Target, translation initiation factor 2 from Bacillota (possibly a single domain): MATTIYESVKNSLIALFRGRWPAFDVFCEDIDKTQEGGRTELEDYIYLDIIPAGNRTVGSGHVDRSILVDAAVHTKGESSGEYLKMAQELDGLLRPVFRFTDQGEARAVTVPDLSFKTVDKLLHCSFTLSFRDSIGEPEAPPFMEELETAVKTNERA

Starting binder, a nanobody (VHH) of 122 residues: QVQLAESGGGLVQAGGSLRLSCAASGRGVRADTLGWFRQAPGKERDFVAGIEVSDGTTYYADSVKGRFTITRDNYKNTLYLQMDSLKPEDTAVYYCKGLYLNLRTRPFFRVWGQGTLVTVSS

The site runs from a helix carrying target R18 and G19, through a loop at P22 and A23 and a strand containing D25 and F27, into an acidic loop with E29, D30, D32 and E36. The nanobody's first two complementarity-determining regions, CDR1 and CDR2, gather around R18, its framework residues F37 and F47 cover the P22 and A23 patch, and CDR3 follows the strand and acidic loop. Numbering is sequential along each chain and follows no antibody scheme.

Every structure and outcome described here is computed rather than measured. Each round mutates the best design so far, called the parent, and is compared with it.

## Round 1: positions 99 and 110

With L to K at position 99 and R to A at position 110, both in CDR3, the nanobody is predicted to bind far worse. Both original residues rest against target D25, and R110 forms salt bridges with target D25 and E43. Alanine cannot make these bridges, but the variant has no reliable pose, so neither mutation can be singled out.

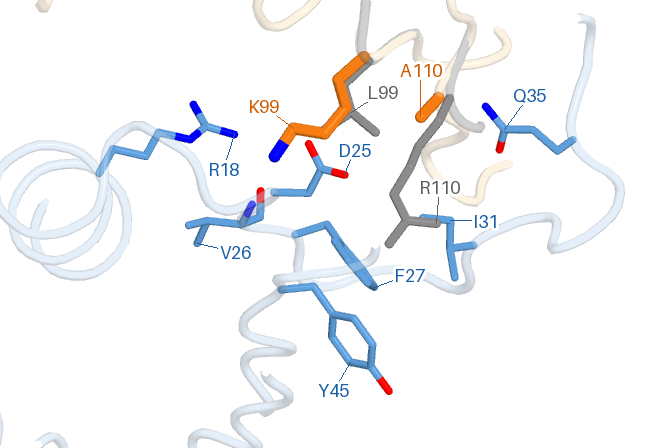
R to A at position 110 and L to K at position 99, overlaid on the parent's pose near target D25 and F27, with old side chains gray, new ones orange and target residues blue. Only one of the repeated predictions is pictured each time, with dashes for its possible hydrogen bonds; the text goes by what most predictions agree on, which may be fewer bonds.

## Round 2: positions 101 and 110

For L to S at position 101 and R to K at position 110, predicted binding deteriorates sharply relative to the parent. Binder L101, in CDR3, has no steady target contact, and lysine preserves the charge that R110 offers to target D25 and E43. Even so, the variant cannot be placed confidently. Arginine's shape may matter here, or L101 may support the loop.

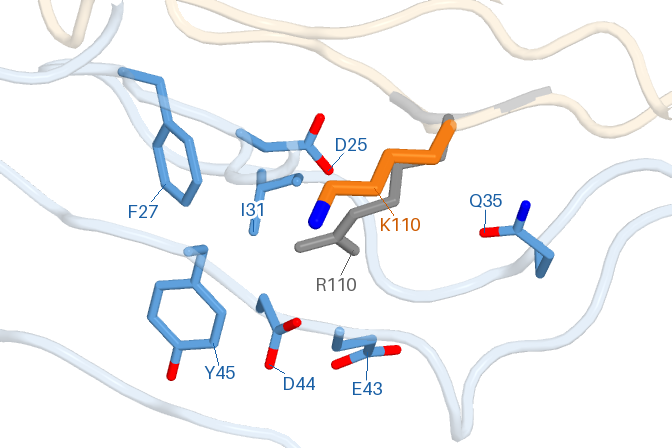
R to K at position 110, overlaid on the parent's pose near target D25, I31 and E43.

## Round 3: positions 59 and 106

The mutations under evaluation are Y to L at position 59 and R to S at position 106, and the result is a far looser predicted binder. In the parent, Y59 of CDR2 lies across target R18, G19 and P22, whereas R106 of CDR3 only grazes target E29. Losing the broad aromatic ring seems the likelier cause, although there is no dependable pose to check.

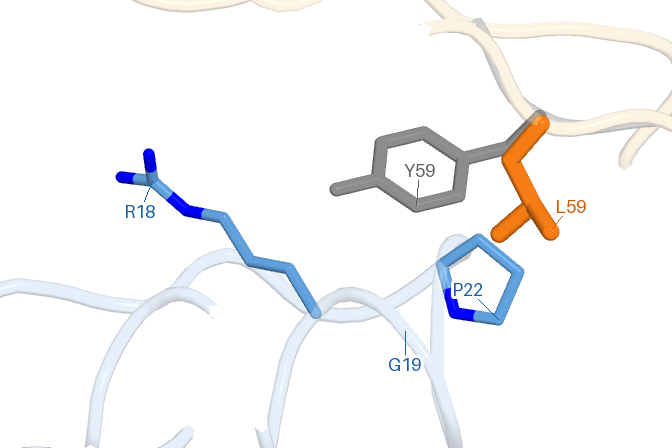
Y to L at position 59, overlaid on the parent's pose beside target R18, G19 and P22.

## Round 4: positions 32 and 110

As for D to N at position 32 and R to T at position 110, the nanobody ends up binding far worse in the prediction. Binder D32, in CDR1, pairs with target R18, and binder R110 with target D25 and E43. Neutralizing both removes charge pairing in separate parts of the interface, which may be why no convincing complex emerges.

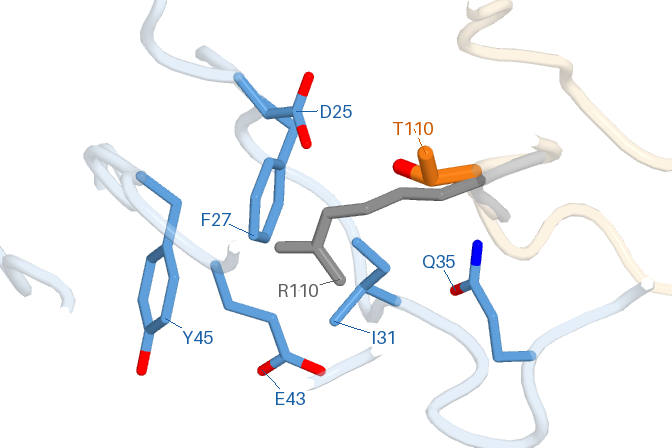
R to T at position 110, overlaid on the parent's pose near target D25, Q35 and E43.

## Round 5: position 109

With F to Y at position 109, modelled binding deteriorates greatly. This CDR3 phenylalanine only brushes target I31 and D32, yet adding a hydroxyl leaves the pose uncertain. The contacts do not explain so large an effect, and the starting design remains the parent.

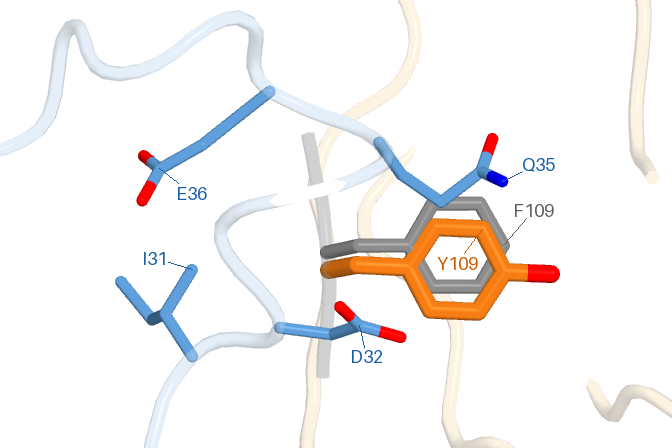
F to Y at position 109, near target I31, D32 and Q35.

## Round 6: position 33

Here T to Y at position 33 is evaluated, and the variant is predicted to be a far tighter binder than the parent. The CDR1 threonine sits against target R18. Tyrosine keeps that contact and adds a hydrogen bond to the backbone of target P22, so its advantage probably lies in reaching both. This variant becomes the parent.

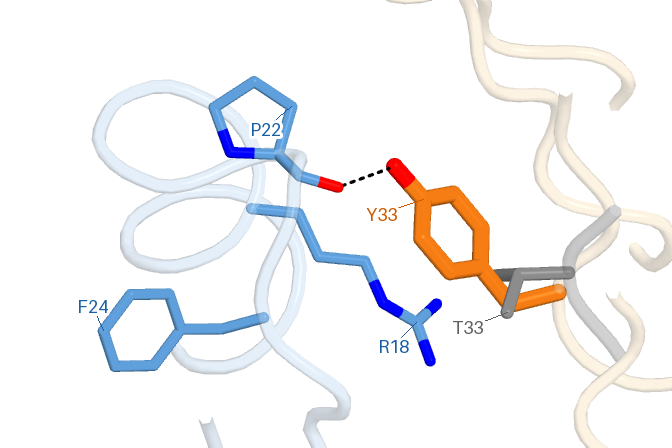
T to Y at position 33, beside target R18, P22 and F24.

## Round 7: positions 33 and 59

After Y to N at position 33 and Y to F at position 59, the nanobody is expected to bind far worse. No trustworthy pose remains. Asparagine is probably too short to span target R18 and the P22 backbone as Y33 does, though the hydroxyl lost from binder position 59, on the same patch, could also contribute.

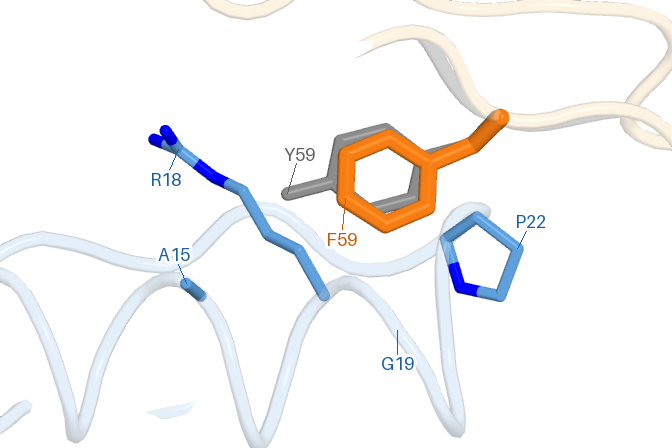
Y to F at position 59, overlaid on the parent's pose near target R18, G19 and P22.

## Round 8: position 97

For K to Y at position 97, computed binding falls far below the parent's. Binder K97, at the start of CDR3, forms a salt bridge with target D25. A bulky, neutral ring cannot supply that charge, which plausibly explains why the variant finds no settled placement.

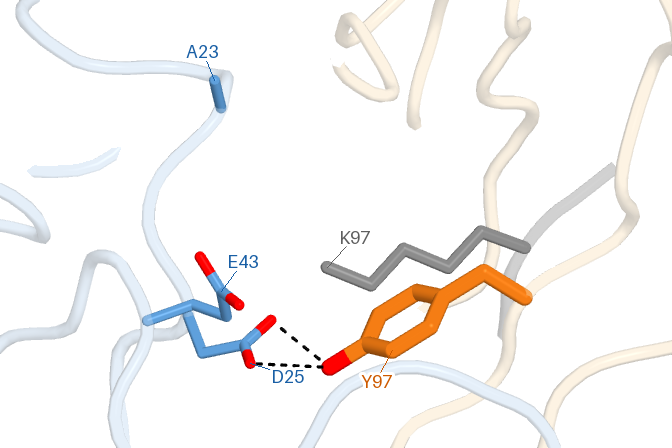
K to Y at position 97, near target A23, D25 and E43.

## Round 9: positions 108 and 109

This round tests F to L at position 108 and F to Y at position 109, giving a predicted binder about as tight as the parent, which is retained. Binder L108 preserves the packing against target F27 and E29 and the backbone hydrogen bonds with target D30 and D32, so a ring appears unnecessary there. Binder F109 meets target Q35 in this parent, and tyrosine does likewise. The mutation that was costly in round 5 is thus tolerated alongside Y33 and L108.

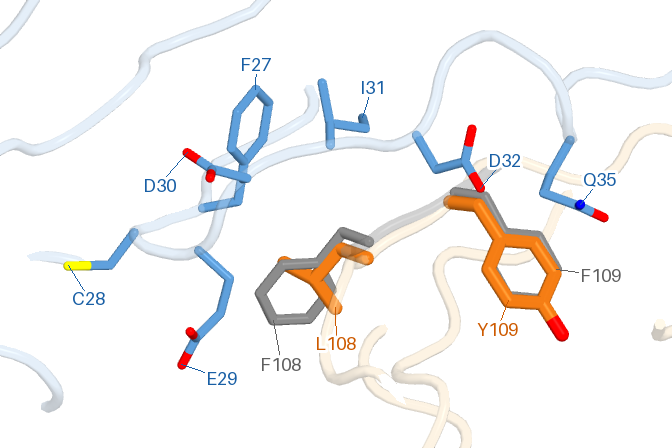
F to L at position 108 and F to Y at position 109, along target F27 to D32 and Q35.

## Round 10: position 33

As for Y to D at position 33, predicted binding ends up far worse, with no well-defined complex. Aspartate might in principle pair with target R18, but it lacks tyrosine's packing surface and its reach to the P22 backbone. Shape seems to count for more than complementary charge here.

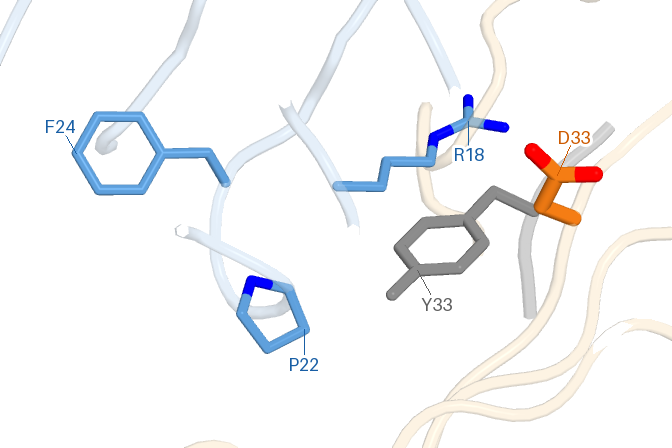
Y to D at position 33, overlaid on the parent's pose beside target R18, P22 and F24.

## Round 11: positions 33 and 109

With Y to S at position 33 and F to S at position 109, modelled binding deteriorates steeply. Binder S33 hardly reaches target R18 and loses the hydrogen bond to P22, while S109 gives up target Q35 for a glancing contact with target D32. Both small side chains leave packing unfilled, and either could account for the decline.

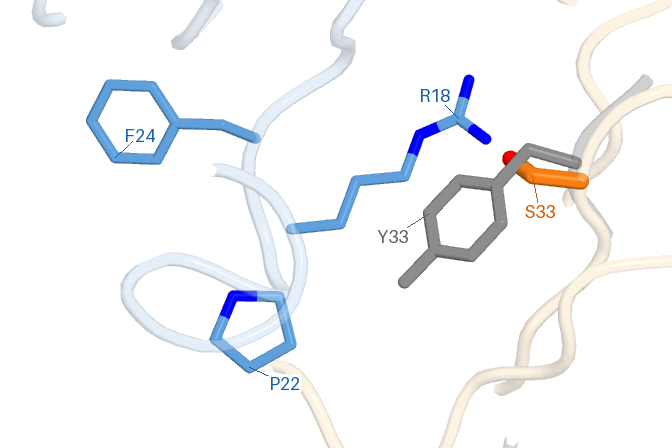
Y to S at position 33, beside target R18, P22 and F24.

## Round 12: positions 59 and 109

Under evaluation are Y to H at position 59 and F to E at position 109, and the variant is computed to bind about as tightly as the parent. Binder H59 keeps target P22 but loses R18 and G19, E109 sits near the like charge of target D32, and binder E52 loses its bridge to R18. New hydrogen bonds, from binder Q1 to target Q35 and from binder R110 to the target G37 backbone, may compensate. Neither mutation is kept.

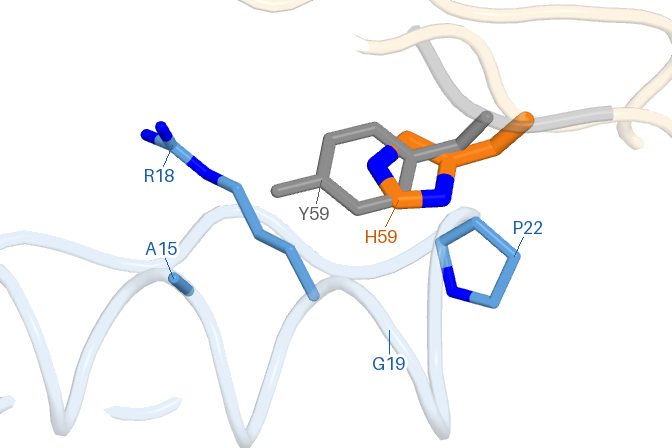
Y to H at position 59, near target R18, G19 and P22.

## Round 13: positions 107 and 108

After P to K at position 107 and F to Q at position 108, the nanobody is predicted to bind better. Where proline touched target D32, K107 lies against both D30 and D32, bringing a positive charge to the acidic loop. Q108 retains phenylalanine's contacts and adds hydrogen bonds to the backbone of target C28 and E29. Elsewhere, binder L101 gains target E29, binder R110 trades target I31 for F27, and binder D32 loses its bridge to target R18. Polar side chains appear to suit this stretch of CDR3, and both are carried forward, their separate contributions unknown.

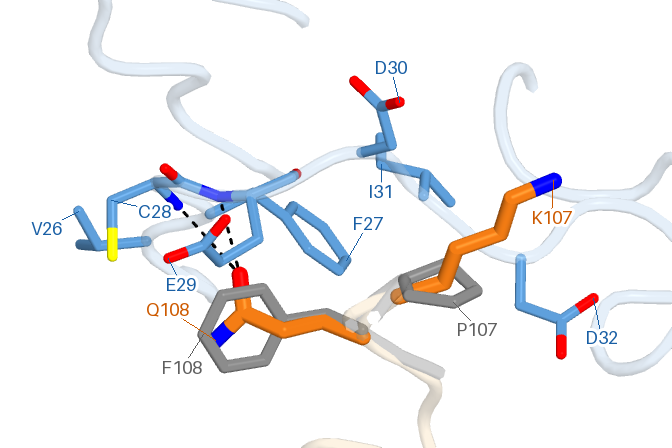
F to Q at position 108 and P to K at position 107, along target V26 to D32.

## Round 14: positions 99 and 109

For L to V at position 99 and F to L at position 109, predicted binding persists essentially unchanged. Binder L99 now rests on target F27, valine touches both D25 and F27, and L109 maintains the contact with target Q35. Binder V2 gains a backbone hydrogen bond to Q35, while L101 and R110 lose packing on target E29 and D25, respectively. These smaller hydrophobic residues seem adequate, but the parent stays.

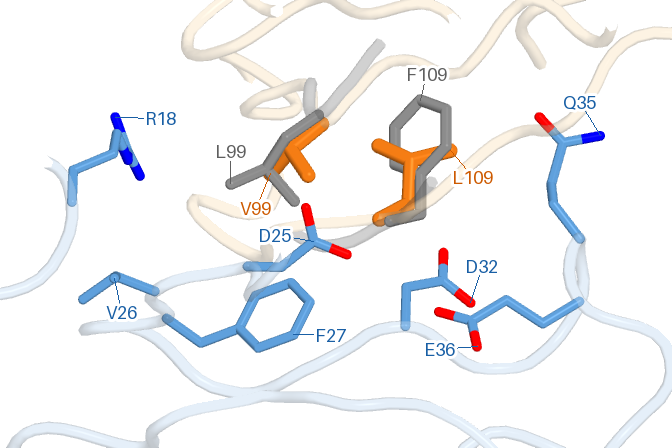
L to V at position 99 and F to L at position 109, near target D25, F27 and Q35.

## Round 15: positions 59 and 107

The pair tested is Y to W at position 59 and K to I at position 107, which yields a looser binder in the prediction. Tryptophan covers the same target residues as tyrosine, and isoleucine adds target I31 to lysine's contacts. However, a positive charge beside the acidic loop is gone, and binder Q108 loses its backbone hydrogen bond with target D32. These losses may outweigh the added packing, though tryptophan's bulk could also be responsible.

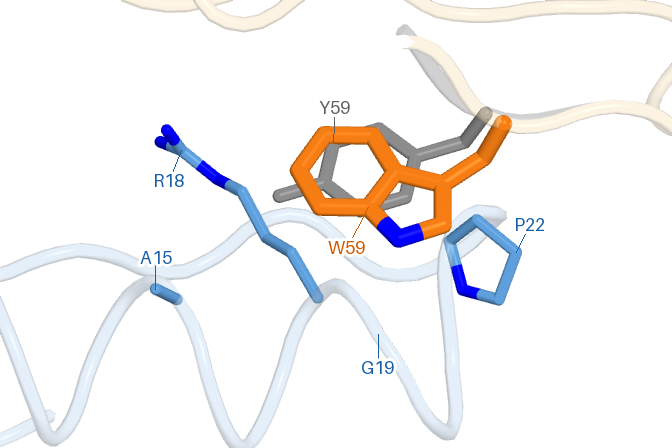
Y to W at position 59, beside target R18, G19 and P22.

## Round 16: positions 52 and 110

As for E to D at position 52 and R to L at position 110, the nanobody ends up with better predicted binding. The shorter D52, in CDR2, keeps the salt bridge to target R18. Binder L110 still packs against target D25 and F27, but gives up arginine's bridges to D25 and E36 and its other contacts with E36 and E43. Binder Q1 gains packing on target E36, and L101 leaves target E29. Hydrophobic contact apparently suffices at position 110 in this setting, although the contacts do not clearly explain the gain. Both mutations pass into the new parent.

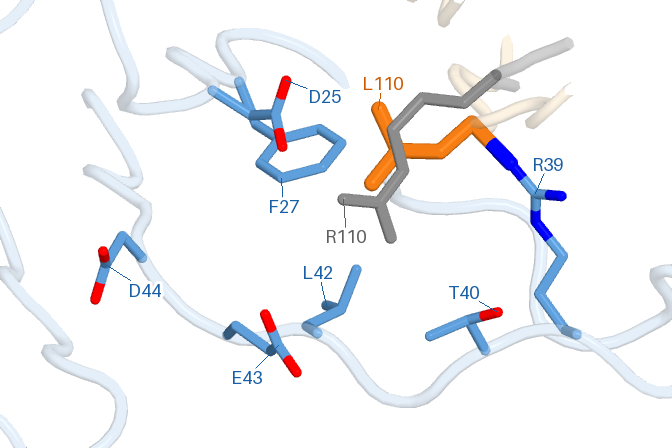
R to L at position 110, near target D25, F27 and E43.

## Round 17: positions 33 and 59

With Y to D at both positions 33 and 59, computed binding deteriorates severely, and no credible pose is found. The mutations strip away both rings that lie against target R18 and P22. They also add negative charges near binder D52, probably more than a single arginine can balance.

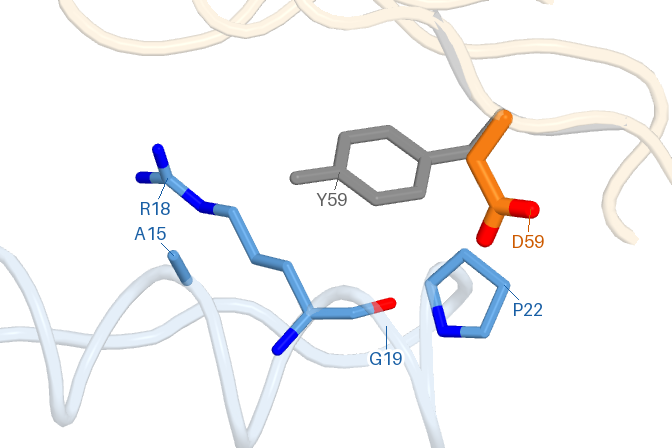
Y to D at position 59, overlaid on the parent's pose near target R18, G19 and P22.

## Round 18: position 97

The mutation evaluated is K to E at position 97, and the result is predicted to be a far looser binder. The lysine that pairs with target D25 becomes a residue likely to repel it, and the complex can no longer be modelled with confidence. As in round 8, this suggests a need for positive charge here.

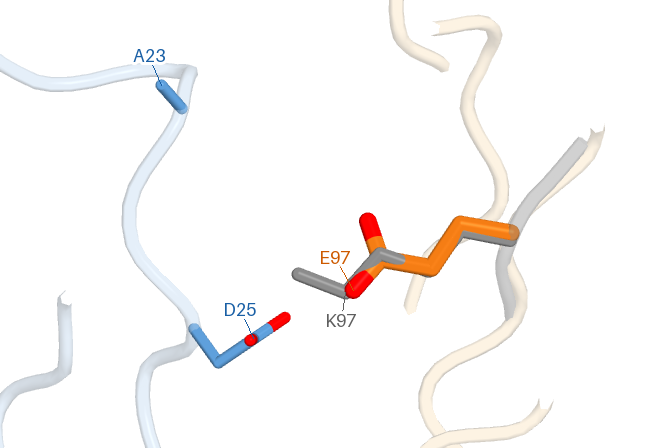
K to E at position 97, overlaid on the parent's pose beside target A23 and D25.

## The resulting design and the target's preferences

The best design overall comes from round 16 and is predicted to bind far better than the starting nanobody, with a confidently modelled interface. It differs from the start in carrying Y33, D52, K107, Q108 and L110.

Final sequence: QVQLAESGGGLVQAGGSLRLSCAASGRGVRADYLGWFRQAPGKERDFVAGIDVSDGTTYYADSVKGRFTITRDNYKNTLYLQMDSLKPEDTAVYYCKGLYLNLRTRKQFLVWGQGTLVTVSS

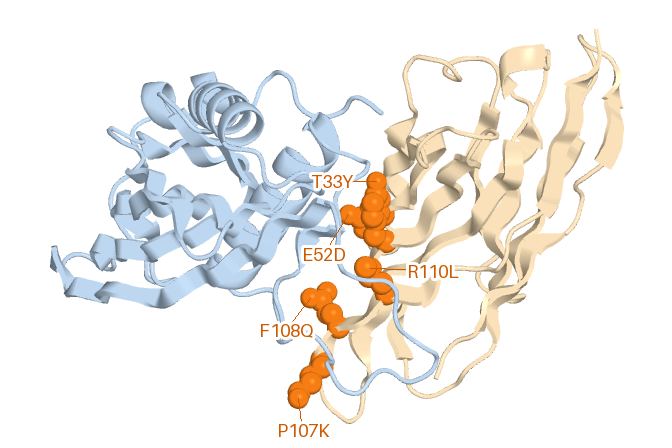
The whole final complex, with the target pale blue, the binder pale orange and side chains that differ from the start as orange spheres.

Around target R18 and P22, the predictions favor aromatic packing. The clearest case is tyrosine at binder position 33, which touches the arginine and hydrogen bonds to the proline's backbone. Binder Y59 and an acidic residue at position 52 complete this patch, with F37 and F47 alongside, although one variant tolerates histidine at 59 and the loss of the salt bridge from 52.

Along the target strand, the predictions favor lysine at binder position 97 opposite D25, and hydrophobic side chains at 99 and 110 against F27. Along the acidic loop, they favor binder K107 and Q108 together, with the backbone of 108 bonded to target D30 and D32. Binder position 109 accepts several side chains, depending on the surrounding sequence.

The predictions argue most directly against aspartate at binder position 33 and against removing or reversing the charge at 97. On the weaker evidence of paired mutations, they also disfavor other short polar residues at 33, non-aromatic residues at 59, isoleucine at 107, and alanine, threonine or lysine at 110.